The starting design was a nanobody (VHH) modelled against the Mth938-like domain-containing protein from Profftella.

Target sequence: MELKKIINTKHQTIVAYTNYGVKFRNGIFYTKSFLVSPEIDPIFWSINKYNFLTKKDFIHISKFNPSVVILGTGNIQHFIHPKLTYILTQKNIGIECMNNQAACRTYNILVSDDIKAMLALILD

Starting nanobody: EVQLVESGGGVVQPGGSLRLSCVASRISGPIILMAWYRQTPGNQRDWLATILSSGFKSYADSVKGRFTVSRDNAKNTVYLQMNSLRPEDTALYYCRDRLYDYWGQGTLVTVSS

In silico complex, binder last:
């Protein structure tokens, strides 16, 4: 089994952030909220505003077992109460909240370090 | 306009320990994504460790188990504890805000008999 071919794939990084959405290195363009990690293609996420987040969203995210979750809460950073992200803390999964531009940049940096990061990006 | 200042470098014998500090000033928001690098003459800077504001940490294989990154958010300071130092750890050590690409000026560590 050829593990080297998997290591050379970098298509899960973000190259553009526009008024209309987010473009990945492989050319795929997303206009709605998504979850992504280096090991999965972007999954559509129905949340369109940070204040609609619930514990169920973070339980779902936790099942991917990332090392850290980078949560983009929209155009500006919003506070997410620890009661919502509790499951991540219990599983020793890091959680970082920030505005979307910073989230995309942070995700790319962590992926470049071979960190199992998950980007959860809320697009309005 | 974050300003980063490293300190704690010096001369130490093989097997010894040093603790580096990186103090951030002129900040207008949280310091989220900090990292340590080192550089030897004629070579590019090598990533050593990353620390996020939540305390999440990641290390290069070459220093895992010997180096520990930590932070004190109240003091806007990031630390690198270096144990079991080897001559090949001799380098200029930098801290970096990776999100906004600010670098400190570096602090020199020399490991020699």
């Amino acid at each position: 089994m050829e593990l080297k071919k998997i290591i050379n794939t970098k298509h899960q990084t973000i190259v553009a952030y526009t008024n209309y959405g987010v473009k990945f290195r492989n050319g795929i363009f997303y206009t709605k909220s998504f979850l992504v990690s280096p090991e999965i293609d972007p999954i559509f996420w129905s949340i369109n505003k940070y204040n609609f987040l619930t514990k169920k969203d973070f339980i779902h995210i936790s099942k991917f077992n990332p090392s850290v979750v980078i949560l983009g809460t929209g155009n500006i950073q919003h506070f997410i109460h620890p009661k919502l992200t509790y499951i991540l803390t219990q599983k020793n999964i890091g959680i970082e909240c920030m505005n979307n531009q910073a989230a995309c940049r942070t995700y790319n940096i962590l992926v470049s370090d071979d960190i199992k990061a998950m980007l959860a990006l809320i697009l309005d | 306009e974050v300003q980063l200042v490293e300190s704690g470098g010096g001369v130490v014998q093989p097997g010894g320990s040093l603790r580096l500090s990186c103090v951030a000033s002129r900040i207008s928001g949280p310091i989220i994504l900090m990292a340590w690098y080192r550089q030897t003459p004629g070579n590019q800077r090598d990533w050593l460790a990353t620390i996020l504001s939540s305390g999440f940490k990641s290390y290069a294989d070459s220093v895992k188990g010997r180096f520990t990154v930590s932070r004190d958010n109240a003091k806007n300071t990031v630390y690198l504890q270096m144990n079991s130092l080897r001559p090949e750890d001799t380098a200029l050590y930098y801290c970096r805000d990776r999100l906004y690409d600010y670098w400190g000026q570096g602090t020199l560590v020399t490991v020699s008999s």

All structures and binding outcomes here were computed, not measured. Numbering runs sequentially along each chain rather than following an antibody scheme.

The binder's CDR2 lay against a target strand, with Leu52 packed on target Glu96, Ser53 and Ser54 hydrogen bonding to it, and Phe56 resting on target Ser67, Val68 and Ile115. In CDR1, Ile32 met target Met98, and Leu33 met Thr106 and Ile109 on a target helix. CDR3 reached the same helix, with Leu99 on target Ala102 and Arg105, and Arg98 forming a salt bridge to target Asp113. Each variant was compared with the template, meaning the best design up to that point.

## Variant 1: Phe56Tyr

The sequence containing Phe56Tyr was predicted to bind about as tightly as the template. The tyrosine kept the packing on target Ser67 and Ile115 but left Val68, which binder Leu52 picked up. That trade may have evened out, and the template stayed.

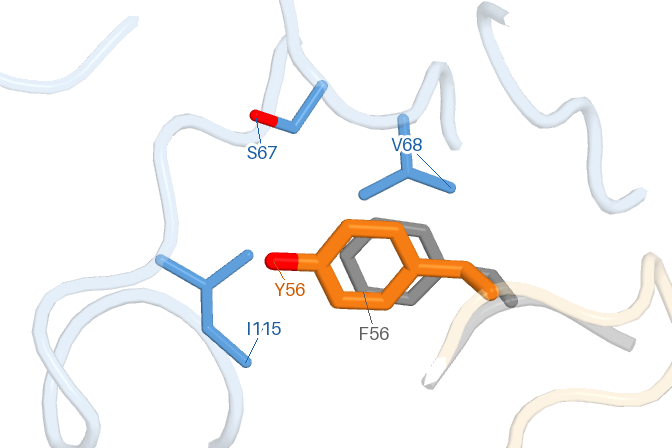
Phe56Tyr near target Ser67, Val68 and Ile115, with the old side chain gray, the new one orange and target residues blue. Dashes in these pictures mark polar contacts in a single prediction; the description keeps to bonds found in a majority of the models.

## Variant 2: Thr50Lys/Leu52Thr

For Thr50Lys/Leu52Thr, the predicted call was sharply reduced binding. In CDR2, Thr50 had grazed target Leu110 and Asp113, and Leu52 had packed on Glu96. The variant had no reliable pose, so its contacts could not explain the loss. The pair was dropped.

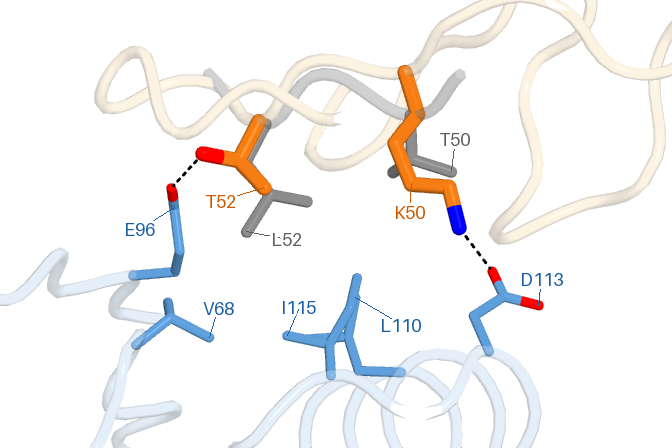
Thr50Lys/Leu52Thr near target Glu96, Leu110 and Asp113.

## Variant 3: Tyr100Trp

Tyr100Trp was predicted to be favorable for binding. The CDR3 tyrosine had made no consistent target contact, whereas tryptophan packed on target Arg105. A broad indole ring suits arginine's long chain and flat charged tip, which plausibly explained the gain. This became the template.

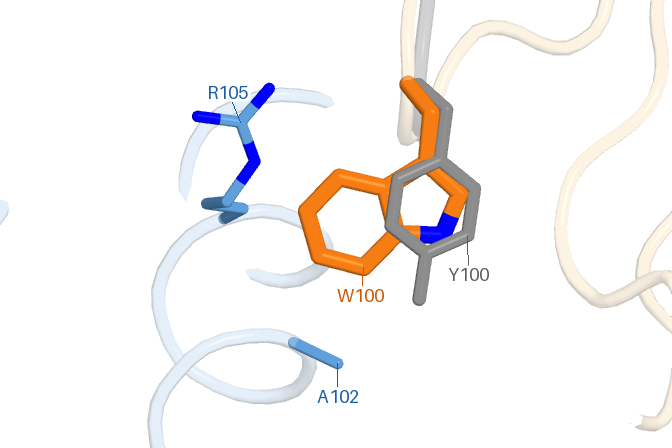
Tyr100Trp near target Ala102 and Arg105.

## Variant 4: Thr50Val

The modelled outcome of Thr50Val for target engagement was a loss. Threonine had brushed target Asp113, while valine brushed Ile115 instead. The two are similar in shape, so the hydroxyl may have been a better neighbor for the aspartate, though such faint contacts were thin evidence. Thr50 stayed.

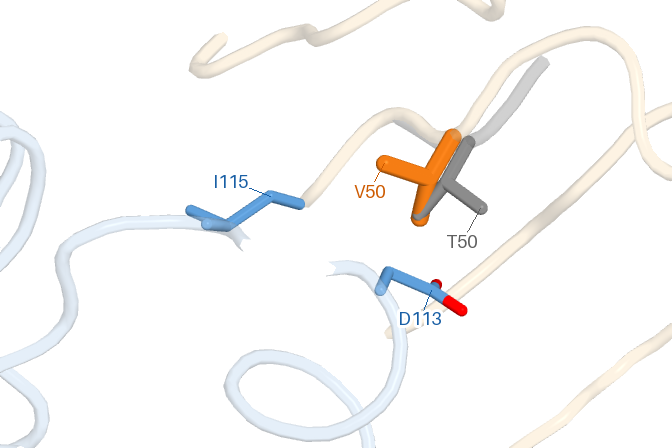
Thr50Val near target Asp113 and Ile115.

## Variant 5: Phe56Val

With Phe56Val, the complex was expected to be about as stable as before. Valine kept target Val68 but no longer reached Ser67 or Ile115. Meanwhile binder Thr50 hydrogen bonded to target Asp113 and Trp100 packed on target Ala102, perhaps making up the difference. The change was not kept.

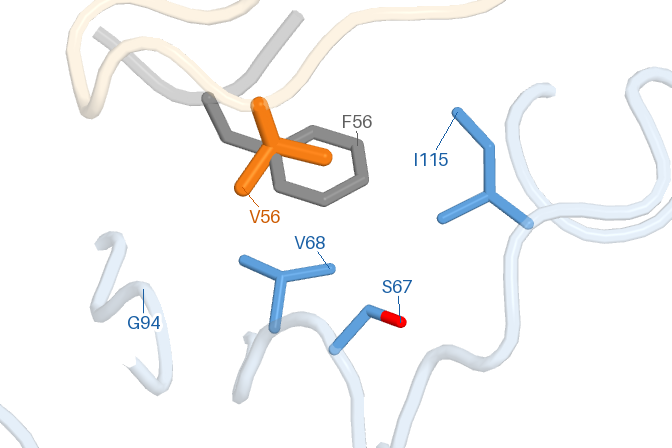
Phe56Val near target Ser67, Val68 and Ile115.

## Variant 6: Thr50Gly/Leu52Phe

Adding Thr50Gly/Leu52Phe made predicted binding much weaker. Glycine lost the light touch on target Asp113, while phenylalanine extended beyond Glu96 to target Ile70, Thr106 and Leu110. However, binder Leu33 came off the helix and Ser53 lost a hydrogen bond to Glu96. The ring may have crowded its neighbors, though the glycine could also have contributed. Neither was kept.

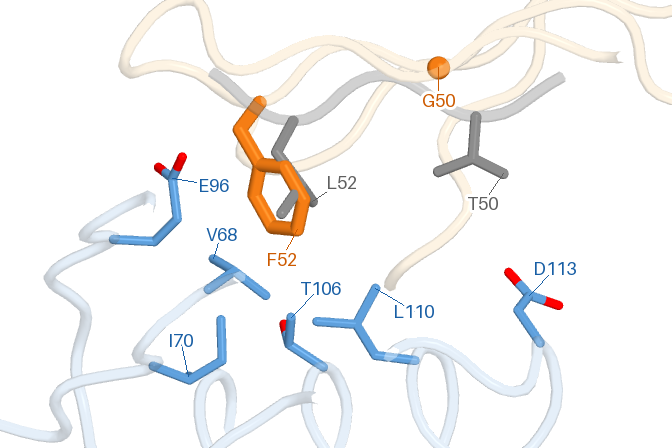
Thr50Gly/Leu52Phe near target Ile70, Glu96, Thr106, Leu110 and Asp113.

## Variant 7: Leu33Ser

The sequence containing Leu33Ser was predicted to bind far more loosely. The leucine had packed on target Thr106 and Ile109, and with serine no dependable pose emerged. A small polar side chain probably could not cover that largely nonpolar stretch of helix. Leu33 stayed.

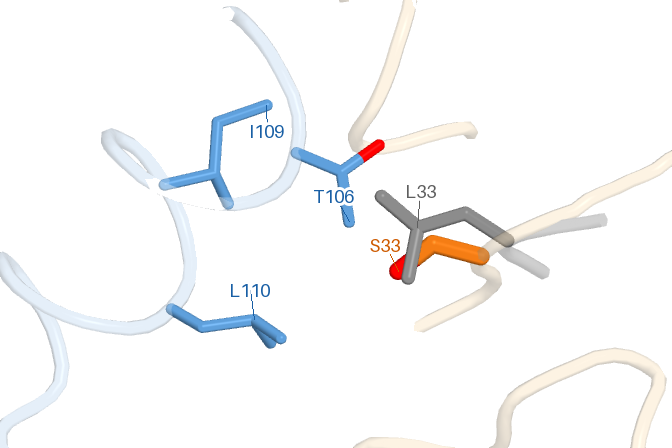
Leu33Ser near target Thr106, Ile109 and Leu110.

## Variant 8: Ser53Ile/Ser58Asn

For Ser53Ile/Ser58Asn, the prediction was enhanced binding. Ile53 gave up serine's side-chain hydrogen bond to target Glu96 but kept the backbone one, and Asn58 packed on target Ile115, which serine had only skimmed. Binder Gly55 and Phe56 also gained backbone hydrogen bonds to Glu96, and Phe56 now packed against it. The loop seemed to have settled around the glutamate, and both changes entered the template.

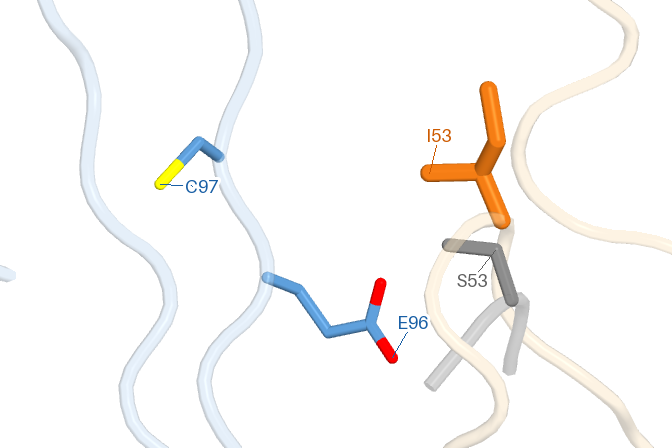
Ser53Ile near target Glu96 and Cys97.

## Variant 9: Leu99Ile

Leu99Ile was computed to be strongly unfavorable for binding. Leucine had packed on target Ala102, Arg105 and Thr106, whereas isoleucine held only Arg105, with the backbone hydrogen bond intact. Over in CDR2, Ile53 and Gly55 lost their bonds to target Glu96. Branching closer to the backbone may have fitted the helix poorly and disturbed the binder's seating. Leu99 stayed.

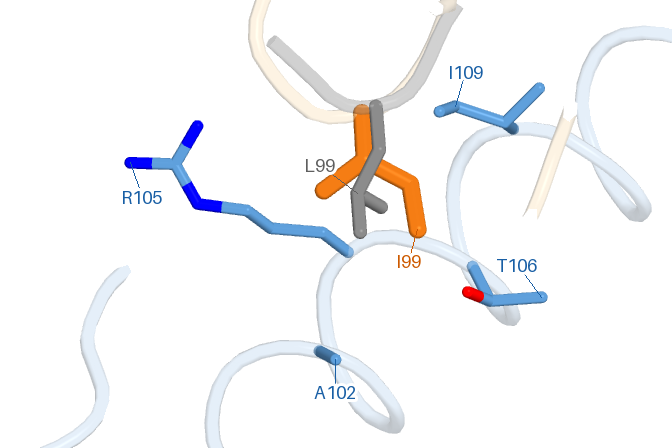
Leu99Ile near target Ala102, Arg105 and Thr106.

## Variant 10: Ile53Ser/Phe56Tyr

The predicted outcome of Ile53Ser/Phe56Tyr was a large loss of engagement. Ser53 bonded to target Glu96 through its side chain instead of its backbone. Tyr56 kept target Ser67 and Ile115 but left Val68 and Glu96, and binder Gly55 also lost its bond to Glu96. Tyrosine had been tolerated earlier, which cast suspicion on the serine, but the template had changed since then. The pair was dropped.

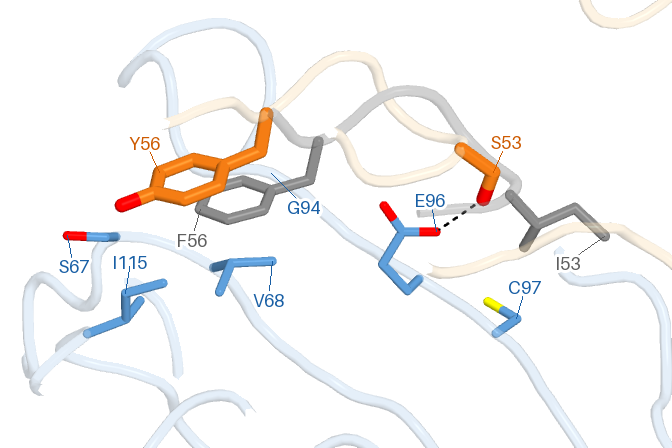
Ile53Ser/Phe56Tyr near target Ser67, Val68, Glu96 and Ile115.

## Variant 11: Asn58Ser

With Asn58Ser, the modelled complex was about as stable as the template's. Packing on target Ile115 faded to a slight touch at no evident cost. Because this undid half of variant 8, it pointed to Ile53 as the main source of that gain. The template kept Asn58.

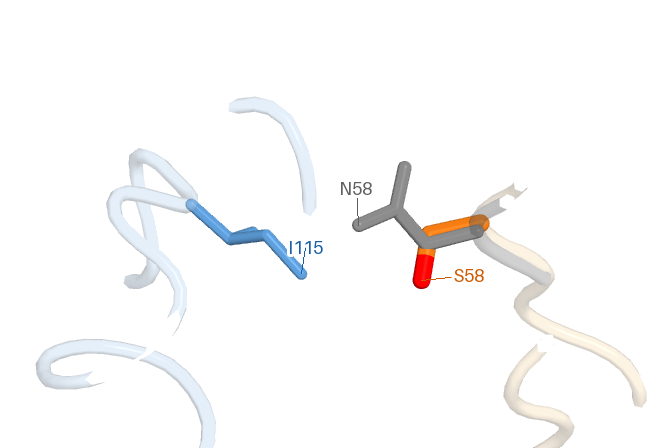
Asn58Ser near target Ile115.

## Variant 12: Leu52Phe/Leu99Met

Adding Leu52Phe/Leu99Met was expected to weaken binding greatly. Leu52 had packed on target Glu96 and Leu110, and Leu99 on Ala102, Arg105 and Thr106. The variant could not be placed with confidence, so no new contacts could be read. Either change could have been responsible, and both leucines stayed.

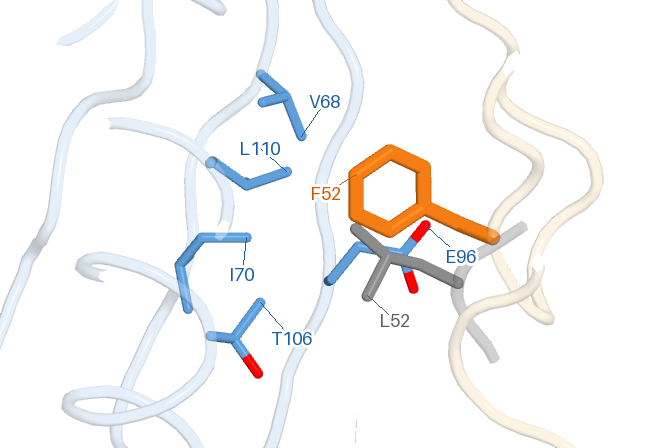
Leu52Phe near target Ile70, Glu96, Thr106 and Leu110.

## Variant 13: Phe56Asn

The sequence containing Phe56Asn was predicted to bind more loosely. Asparagine packed on target Gly94 and Glu96 and added hydrogen bonds to Glu96 and the Ile95 backbone. It abandoned target Ser67, Val68 and Ile115, however, and binder Ile53 and Gly55 lost their bonds to Glu96. The new polar contacts apparently did not repay those losses, and the change was dropped.

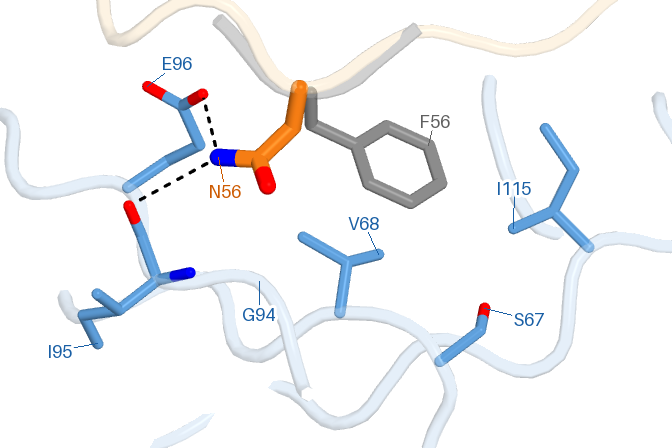
Phe56Asn near target Val68, Gly94, Ile95, Glu96 and Ile115.

## Variant 14: Ser54Arg/Phe56Trp

For Ser54Arg/Phe56Trp, the computed call was enhanced binding. Arg54 kept the backbone bond to target Glu96 and traded serine's side-chain bond for packing on Glu96 and Cys97, without a salt bridge. Trp56 left target Ser67 but reached Leu110 while holding Val68, Glu96 and Ile115. Binder Asn58 came off Ile115. Broader packing probably helped, though the two changes could not be separated. This became the template.

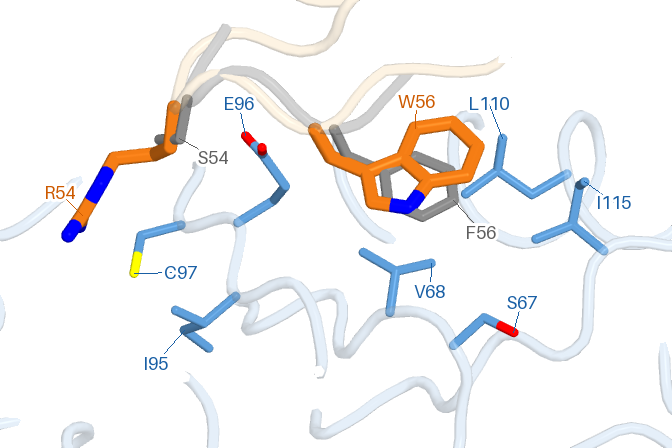
Ser54Arg/Phe56Trp near target Val68, Glu96, Cys97, Leu110 and Ile115.

## Variant 15: Arg98Tyr

Arg98Tyr was predicted to be highly unfavorable for binding. The salt bridge to target Asp113 became a hydrogen bond, with added packing on Ile109 and Leu110. The pose shifted: binder framework residues Tyr37 and Trp47 engaged Asp113, while Ile32 lost target Met98, Leu33 lost Ile109 and Leu52 lost Thr106. The charge pair had likely helped hold the binder in register. Arg98 stayed.

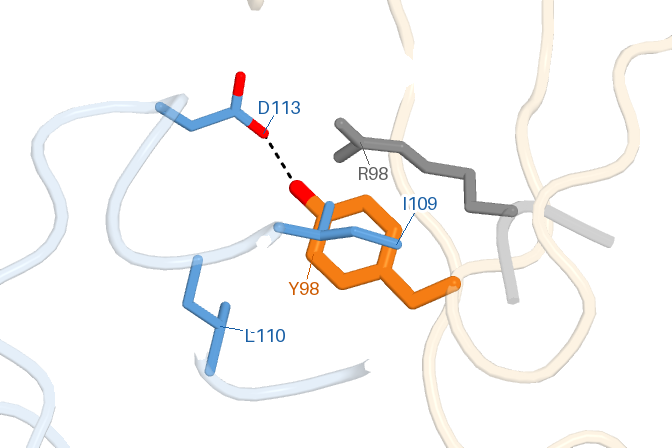
Arg98Tyr near target Ile109, Leu110 and Asp113.

## Variant 16: Trp56Ile

The modelled outcome of Trp56Ile was a large loss of engagement. Isoleucine packed on target Val68, Gly94 and Glu96 but missed Leu110 and Ile115. Binder Leu52 moved from target Thr106 to Leu110, and positions 53, 55 and 56 lost their backbone bonds to Glu96. Valine had been tolerated before this network formed, so a large ring may matter mainly for supporting the settled loop. Trp56 stayed.

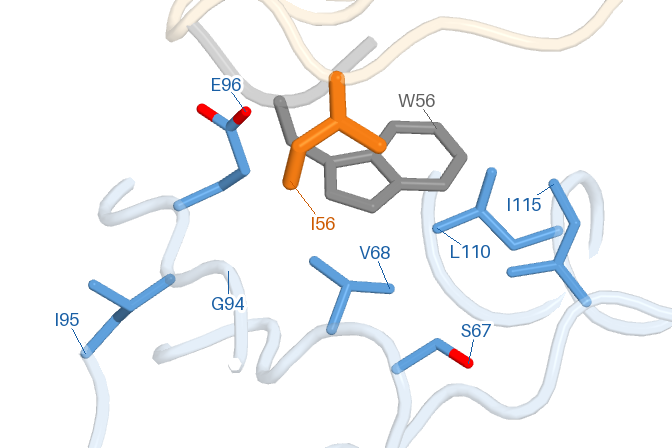
Trp56Ile near target Val68, Gly94, Glu96, Leu110 and Ile115.

## The final design and what the target wants

The best design was variant 14, carrying Ser53Ile/Ser54Arg/Phe56Trp/Ser58Asn/Tyr100Trp. It was predicted to bind far better than the start, with a confidently modelled interface.

Final nanobody: EVQLVESGGGVVQPGGSLRLSCVASRISGPIILMAWYRQTPGNQRDWLATILIRGWKNYADSVKGRFTVSRDNAKNTVYLQMNSLRPEDTALYYCRDRLWDYWGQGTLVTVSS

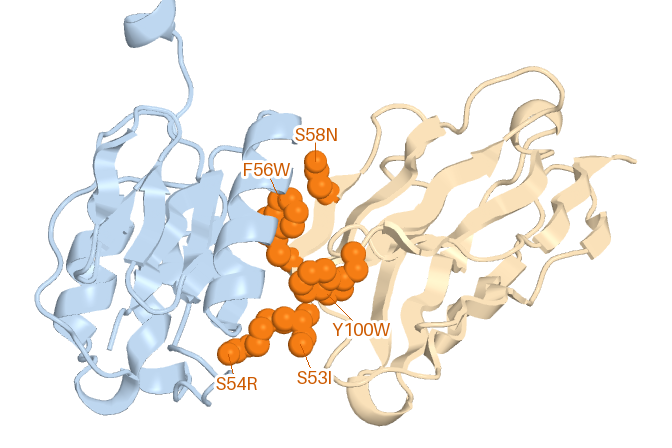
The final complex, with the target pale blue, the binder pale orange and side chains that differ from the start as orange spheres.

At the target strand, the predictions favored a CDR2 whose backbone, from positions 53 to 56, hydrogen bonded to target Glu96. That arrangement went with isoleucine at 53 and a large aromatic at 56, best seen as tryptophan covering target Val68, Leu110 and Ile115 with Arg54 alongside. Binder position 58 accepted serine or asparagine.

At the target helix, they favored binder Leu33 on Thr106 and Ile109, Leu99 on Ala102, Arg105 and Thr106, Trp100 against Arg105, and a positively charged Arg98 paired with Asp113. Binder Thr50 did better than valine, and Leu52 looked worth keeping, although it was only ever changed in pairs.

The predictions argued against a small polar residue at binder position 33, isoleucine at 99, losing the charge at 98, and shrinking 56 once the loop had settled. New local contacts generally did not pay when they displaced CDR1 or broke the backbone bonds to target Glu96.